Antibody substitutions against ribosomal protein uS17

The starting design is an antibody Fv set against strands and loops of small ribosomal subunit protein uS17 from Mycoplasma mobile. All structures and binding effects here come from computer prediction, with no laboratory measurement behind them.

Target: MQERINRRKALTGVVVSDKSSKTIVVAVDTFKKDPLYQKRFKSTKKFAAHDEKEEAQMGDIVKIVGTRPLSKTKFFRLEKIRQRAKEGKGSE

Starting design: VH: EVKLEESGGGLVQPGGSMKLSCVASGFTFEYRYMNWVRQSPEKGLDWVAEIRSKGLDYVTHYAESVKGRFTISRDDSKNSVYLQMNNLRPEDTGIYYCTPYYKRRSYWGQGTLVTVSA VL: DVVMTQTPLSLPVSLGDQASISCRSSQSLVDSDGDTNLHWFLQKPGQSPKLLIYKVSKRASGVPERFSGSGSGTDFTLKISRVEAEDLGVYFCSQISEESWTFGGGTKLEIK

Structure prediction before any mutation:
């Protein structure tokens, strides 16, 4: 019996919230074509994603992927951090 | 190196107004929620206000004791957060710190003293 | 609003003693993922507050093992197994929610 491999929806964006436990909010820019002007314009959507290990922080650029629903609004999970935000380290 | 420098404090009469400033460096300021927290010997630490990032439409939250009197704002181009304080009361006296929200660490400035007294 | 109540307000100790500080919240601090959002800060004399313990029991970077946190729901404890001079100062418990940040009244750890 062949195993079915489903392709998960993948999105890249910037983390705009990490305040909730194990949840990040990711702002994802998309570009849509205006049918009247034949030009692309930016549209930004926010997605809640699960971050089990709490690895991501505000300002990180991350990849999130679709997953089984984890709550009413959380249908994505953190897959990887593509670029870290500048993280403050004091001279302590 | 993270640095936070509060300024604008001083002596003010009850009913007066004052605006505090905080200049930040050493981290990606535009993505961080910023907070004001005050401290007095009588009340200890007392959170005042939060302002979120542009990505969350600069949403604000206030402690009940300051709602309607204080306004938090920010200017990301200057790495600065502000606190406009109106109708000041003696119980608003204290050292005011600005601090970015982090889950696992903290950074606070040295604070600026506000004294509300006749 | 969440109210955080600390006891004692002042805790005199001798160096080398064990110290224990209690914090009670007016409502459960457990979130929907099962995490408990209770934190501890230490303010040493002349300094700004610094994070000591996060999520009940996790030590912040550089915090010695003599500090331990415990508790659940609404009742929490910070313990210092052997107090050293650098541990003196005021300890605050804290909760941070989506809409508010609340501190306990503080416990001053001082020499007898």
């Amino acid at each position: 019996m062949q195993e079915r491999i489903n392709r998960r929806k993948a999105l890249t964006g910037v983390v705009v919230s990490d305040k909730s436990s194990k949840t990040i909010v990711v702002a994802v820019d998309t570009f849509k074509k205006d049918p009247l002007y034949q030009k692309r314009f930016k549209s930004t959507k926010k997605f809640a994603a699960h971050d089990e290990k709490e690895e991501a922080q505000m300002g990180d650029i991350v990849k999130i992927v679709g997953t089984r629903p984890l709550s009413k609004t959380k249908f994505f999970r953190l897959e990887k951090i593509r670029q870290r935000a500048k993280e403050g380290k004091g001279s302590e | 190196e993270v640095k936070l420098e509060e300024s604008g404090g001083g002596l003010v009469q009850p009913g007066g107004s004052m605006k505090l400033s905080c200049v930040a460096s050493g981290f990606t300021f535009e993505y961080r929620y910023m907070n004001w927290v005050r401290q007095s010997p009588e009340k200890g630490l007392d959170w005042v206000a939060e302002i979120r990032s542009k990505g969350l439409d600069y949403v604000t939250h206030y402690a009940e004791s300051v709602k309607g009197r204080f306004t938090i704002s920010r200017d990301d181009s200057k790495n600065s957060v502000y606190l406009q304080m109106n109708n000041l009361r003696p119980e608003d006296t204290g050292i005011y710190y600005c601090t970015p929200y982090y889950k696992r660490r903290s950074y606070w400035g040295q604070g600026t003293l506000v004294t509300v007294s006749a | 609003d969440v109210v955080m109540t600390q006891t004692p307000l002042s805790l005199p100790v001798s160096l080398g003693d064990q110290a224990s500080i209690s914090c009670r919240s007016s409502q459960s601090l457990v979130d929907s993922d099962g995490d408990t959002n209770l934190h501890w800060f230490l303010q040493k004399p002349g300094q700004s507050p610094k994070l000591l313990i996060y999520k009940v029991s996790k030590r912040a970077s550089g915090v010695p093992e003599r500090f331990s946190g415990s508790g659940s729901g609404t009742d929490f404890t910070l313990k210092i197994s052997r107090v050293e001079a650098e541990d003196l100062g005021v300890y605050f418990c804290s909760q941070i929610s989506e809409e508010s940040w609340t501190f306990g009244g503080g416990t001053k750890l001082e020499i007898k």

HC and LC mark the binder's heavy and light chains, each numbered sequentially, and residues without a chain label belong to the target. HC Y33 and HC Y101 lie against K19 and M58, while HC E50 forms a salt bridge with K19. HC K103, HC R104 and LC K55 pair with E54, and CDR-L1 meets S21 and K22. Each variant is compared with the parent, the best design up to that point.

HC K103, in CDR-H3, hydrogen-bonds to the backbone of D18 and S20, rests against K19 and E54, and pairs with the charge of E54. Is the HC K103Y variant predicted to bind worse?

Result: Yes, far worse, and the parent stays. The model finds no reliable placement for this variant. Tyrosine probably cannot replace a flexible, positive side chain that serves two backbone groups and a carboxylate at once.

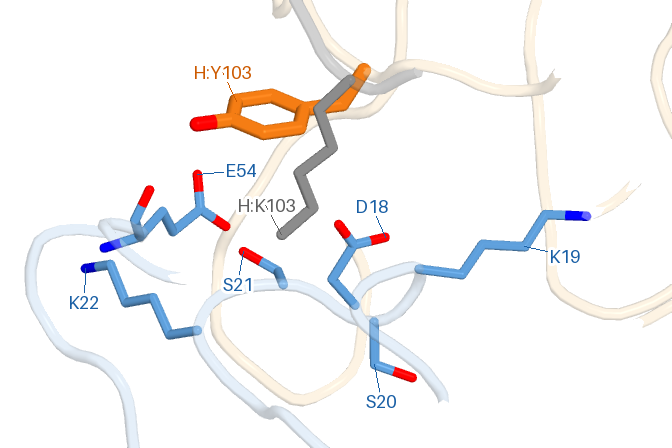
HC K103Y overlaid on the parent's pose near D18, K19, S20 and E54, with the old side chain gray, the new one orange and target residues blue. The close-ups each come from a single predicted structure, whose polar contacts are dashed; a bond that most other predictions lack is treated as absent in the text.

HC Y33, in CDR-H1, hydrogen-bonds to S17 and lies against S17, K19 and M58. What is the predicted effect of HC Y33F on binding?

Result: Positive, and this variant becomes the parent. Phenylalanine gives up the hydrogen bond but keeps all three packing partners. The ring seems to be what counts, and the hydroxyl may cost more to strip of water than its bond repays.

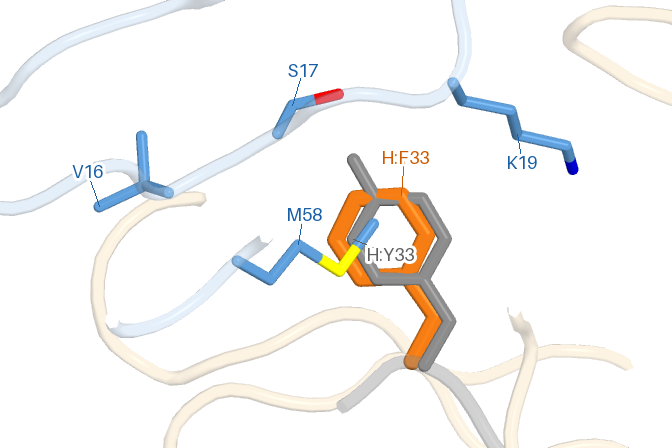
HC Y33F with V16, S17, K19 and M58.

HC S53, in CDR-H2, only grazes V16. A colleague expects HC S53D to bind more poorly than the parent. Does the prediction agree?

Result: Yes, by a large margin, so the substitution is dropped. No dependable pose emerges. A charge beside nonpolar V16 may be costly, or aspartate may disturb the loop.

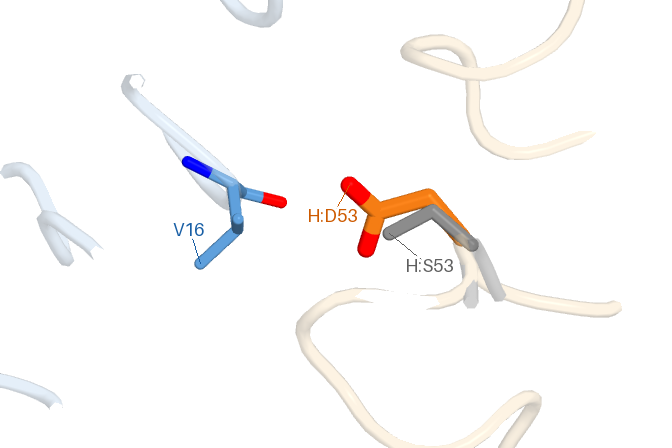
HC S53D overlaid on the parent's pose beside V16.

HC F33 sits against S17, K19 and M58, and LC K55, in CDR-L2, forms a salt bridge with E54. Suppose we introduce HC F33E and LC K55E. What happens to predicted binding?

Result: It falls sharply, and neither is kept. The binding arrangement becomes uncertain. One substitution removes an aromatic surface and the other would set a negative charge against E54, so either could be responsible.

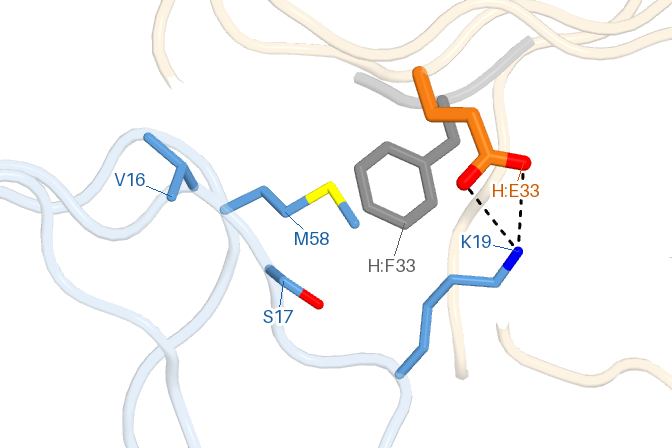
HC F33E with V16, S17, K19 and M58.

In CDR-H3, HC Y101 lies against K19 and M58, and HC R105 forms a salt bridge with E87. Briefly, what do HC Y101H and HC R105N do to modelled binding?

Result: They impair it severely, and the parent stands. The model cannot place the binder with confidence. Histidine offers a smaller, more polar ring and asparagine has no charge to pair with E87, but their effects are not separated here.

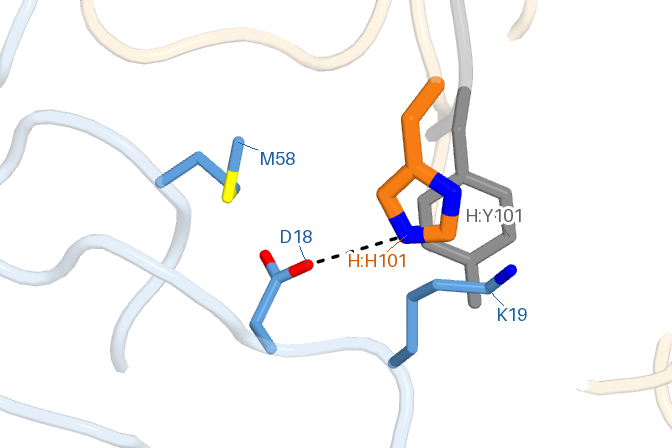
HC Y101H with D18, K19 and M58.

HC G26, in CDR-H1, shares a backbone hydrogen bond with G88, while HC K103 links D18, S20 and E54. Is the variant with HC G26R and HC K103D predicted to bind worse?

Result: Yes, much worse, and it is set aside. There is no trustworthy pose to inspect. Aspartate would probably repel E54, which fits the earlier loss on replacing this lysine, though HC G26R may also contribute.

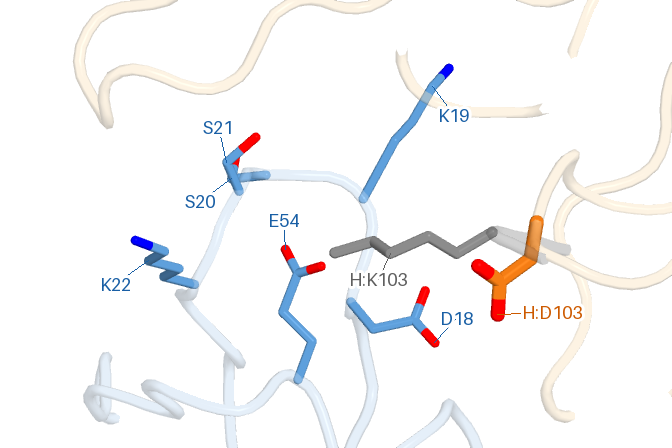
HC K103D overlaid on the parent's pose near D18, K19, S20 and E54.

HC D57, in CDR-H2, forms a salt bridge with K46, as HC R105 does with E87. How do HC D57E and HC R105K affect predicted binding?

Result: Neutral, so the parent is retained. HC E57 still pairs with K46, while HC K105 has no lasting contact with the target. The bridge from HC R105 therefore looks dispensable, unless the glutamate makes up for its loss.

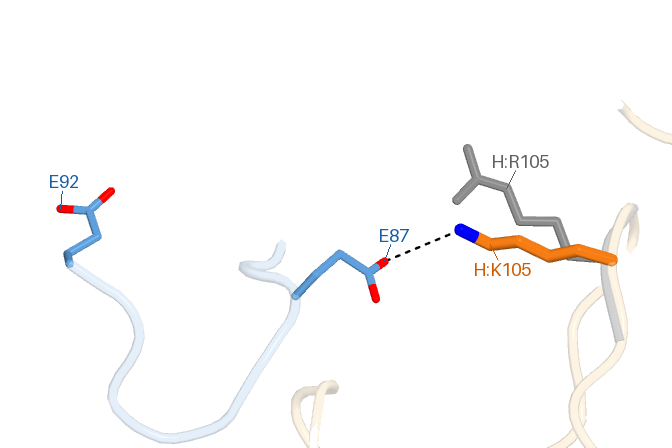
HC R105K with E87 and E92.

In the parent, HC R104 of CDR-H3 hydrogen-bonds to the backbone of E54, and LC T36 of CDR-L1 has no regular target contact. Is a colleague right to expect poorer binding from HC R104K with LC T36S?

Result: No, predicted binding is stronger, and both are carried forward. HC K104 keeps the backbone bond, and LC S36 stays clear of the target. Elsewhere, LC D35 is no longer close to the like charge of E54. Relief of that repulsion may explain the gain, but neither substitution can be credited alone.

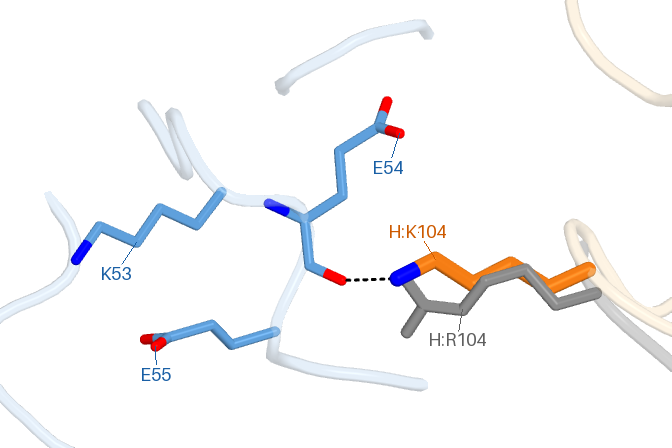
HC R104K with K53, E54 and E55.

In CDR-H1, HC T28 hydrogen-bonds to the backbone of K86. HC R32 hydrogen-bonds to Q57, lies against M58 and pairs with E87. If we introduce HC T28D and HC R32Y, what happens to predicted binding?

Result: It decreases greatly, and both are discarded. HC D28 keeps the bonds to K86 and adds packing there, but HC Y32 retains only M58. HC F27 gains contact with E87, while HC K103 stops packing against E54. Losing the arginine's hydrogen bond and salt bridge is the likeliest cause, though it is not tested alone.

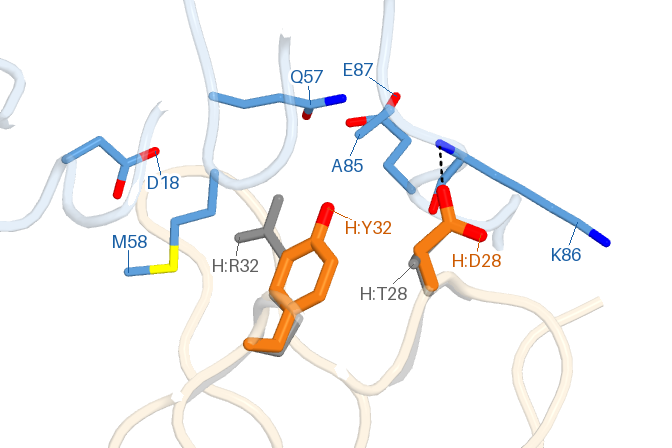
HC R32Y and HC T28D with Q57, M58, K86 and E87.

Neither LC N37, in CDR-L1, nor LC S61, in CDR-L2, touches the target consistently. Briefly, what do LC N37M and LC S61Y mean for modelled binding?

Result: They improve it, and both join the parent. LC M37 brushes K19 and S21, LC Y61 makes no persistent contact, and LC D31 gains a hydrogen bond to the backbone of S21. CDR-L1 may settle better against the target, but these small changes leave the gain only partly explained.

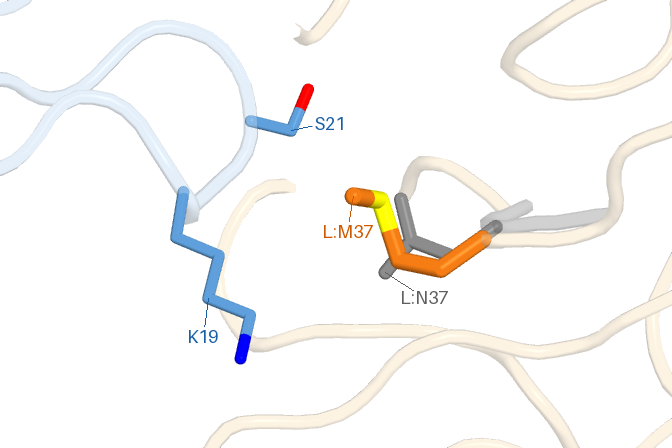
LC N37M with K19 and S21.

HC F33 rests on S17, K19 and M58, and HC S53 skims V16. Is the variant with HC F33W and HC S53I predicted to bind worse?

Result: Yes, worse, and the parent stays. HC W33 keeps the packing and hydrogen-bonds to the backbone of V16, while HC I53 presses on V16. LC I96 gains contact with K19, but LC E98 loses its hydrogen bond to S20. The added bulk may shift the binder enough to outweigh the new contacts.

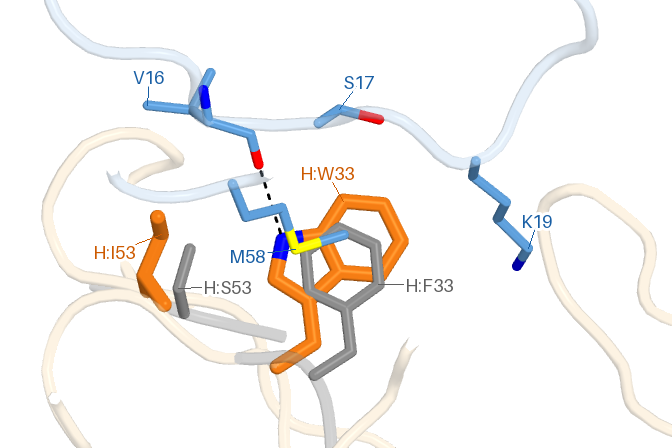
HC F33W and HC S53I with V16, S17, K19 and M58.

HC G26 now lies just within reach of E87 and G88, while LC D35, in CDR-L1, touches and hydrogen-bonds to S21. What is the predicted effect of HC G26E with LC D35H?

Result: Negative, so neither is adopted. HC E26 makes a backbone hydrogen bond with G88. LC H35 lies against S21 and K22 without the hydrogen bond, and LC D31 loses its bond to the S21 backbone. The weakened hold on S21 is a plausible cause, although the glutamate may share the blame.

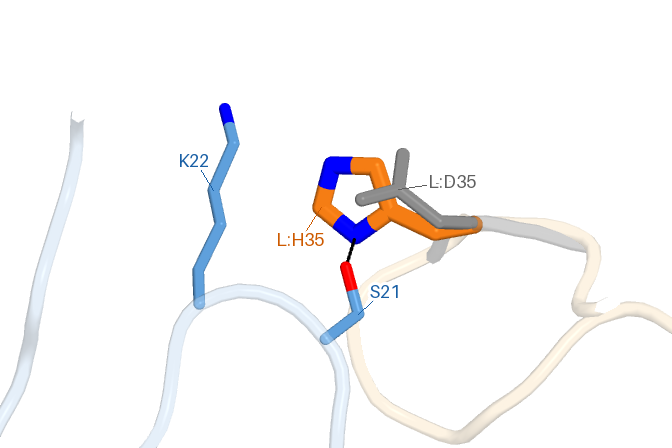
LC D35H with S21 and K22.

HC F33 and HC Y101 both lie against K19 and M58, the former also touching S17. A colleague expects HC F33L with HC Y101K to bind more poorly. Does the model agree?

Result: Yes, far more poorly, and the parent is unchanged. The model settles on no convincing arrangement. Two rings disappear together and a positive charge would arrive beside K19, any of which could do the damage.

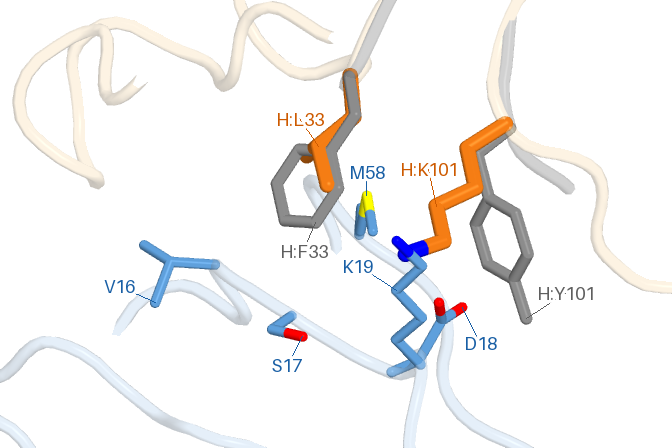
HC F33L and HC Y101K overlaid on the parent's pose near S17, K19 and M58.

LC I96, in CDR-L3, makes only glancing contact with K19. What happens to predicted binding if we introduce LC I96Y?

Result: It decreases, and isoleucine stays. The tyrosine packs against K19, and HC Y31 gains contact with M58. However, HC R32 and HC Y102 lose their contacts with E87, and LC D31 loses its bond to the S21 backbone. The larger ring probably nudges the binder at the expense of distant contacts.

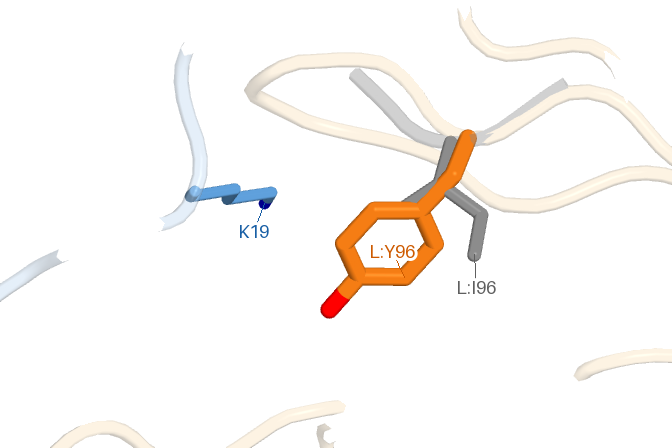
LC I96Y beside K19.

HC Y101 lies against K19 and M58. Briefly, what does HC Y101F do to modelled binding?

Result: It impairs it severely, and tyrosine stays. No reliable pose is found, although only a hydroxyl is removed. That group shows no hydrogen bond to the target, so the contacts do not explain the loss. It may support the binder's own structure.

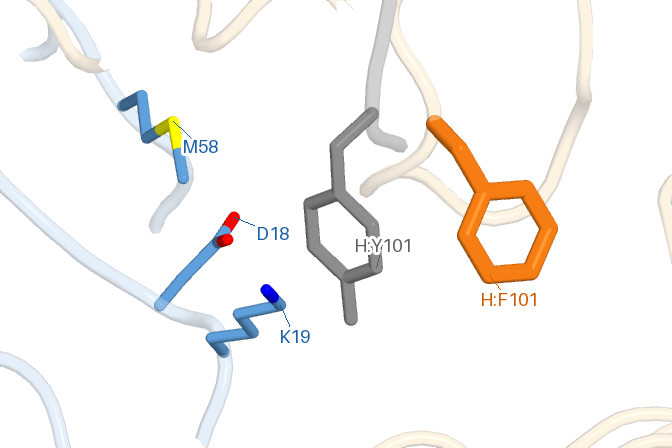
HC Y101F overlaid on the parent's pose near D18, K19 and M58.

The best design carries HC Y33F, HC R104K, LC T36S, LC N37M and LC S61Y. It is predicted to bind far better than the start, with a confidently modelled interface.

Final design: VH: EVKLEESGGGLVQPGGSMKLSCVASGFTFEYRFMNWVRQSPEKGLDWVAEIRSKGLDYVTHYAESVKGRFTISRDDSKNSVYLQMNNLRPEDTGIYYCTPYYKKRSYWGQGTLVTVSA VL: DVVMTQTPLSLPVSLGDQASISCRSSQSLVDSDGDSMLHWFLQKPGQSPKLLIYKVSKRAYGVPERFSGSGSGTDFTLKISRVEAEDLGVYFCSQISEESWTFGGGTKLEIK

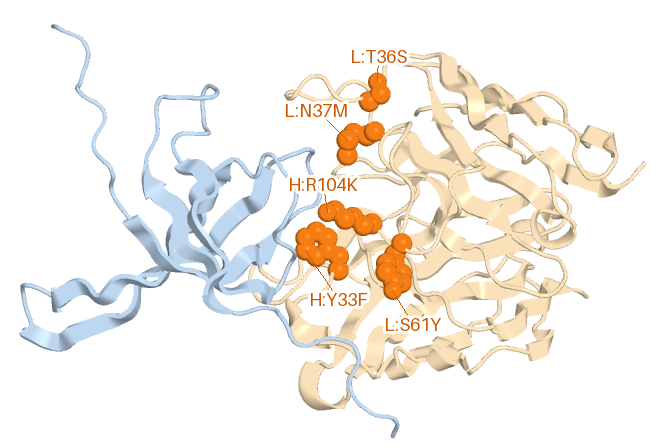
The whole final complex, with the target pale blue, the binder pale orange and side chains that differ from the start as orange spheres.

The predictions favor two aromatic rings against K19 and M58: phenylalanine at HC 33 and tyrosine at HC 101. The same hydroxyl removal helps at the first and hurts at the second. HC E50, never varied, supplies a negative partner for K19.

They also favor positive side chains around E54, most clearly lysine at HC 103, which also bonds to the D18 and S20 backbone, alongside HC K104 and LC K55. Paired substitutions suggest keeping arginine at HC 32 for Q57 and E87, and aspartate at LC 35 for S21. HC 57 and HC 105 appear to tolerate substitutions that preserve charge.

The models argue against aspartate at HC 53, negative charges facing E54, and extra bulk at LC 96 or at HC 33 and HC 53 together. On this target, an added contact can come with weaker predicted binding when hydrogen bonds or salt bridges elsewhere are lost.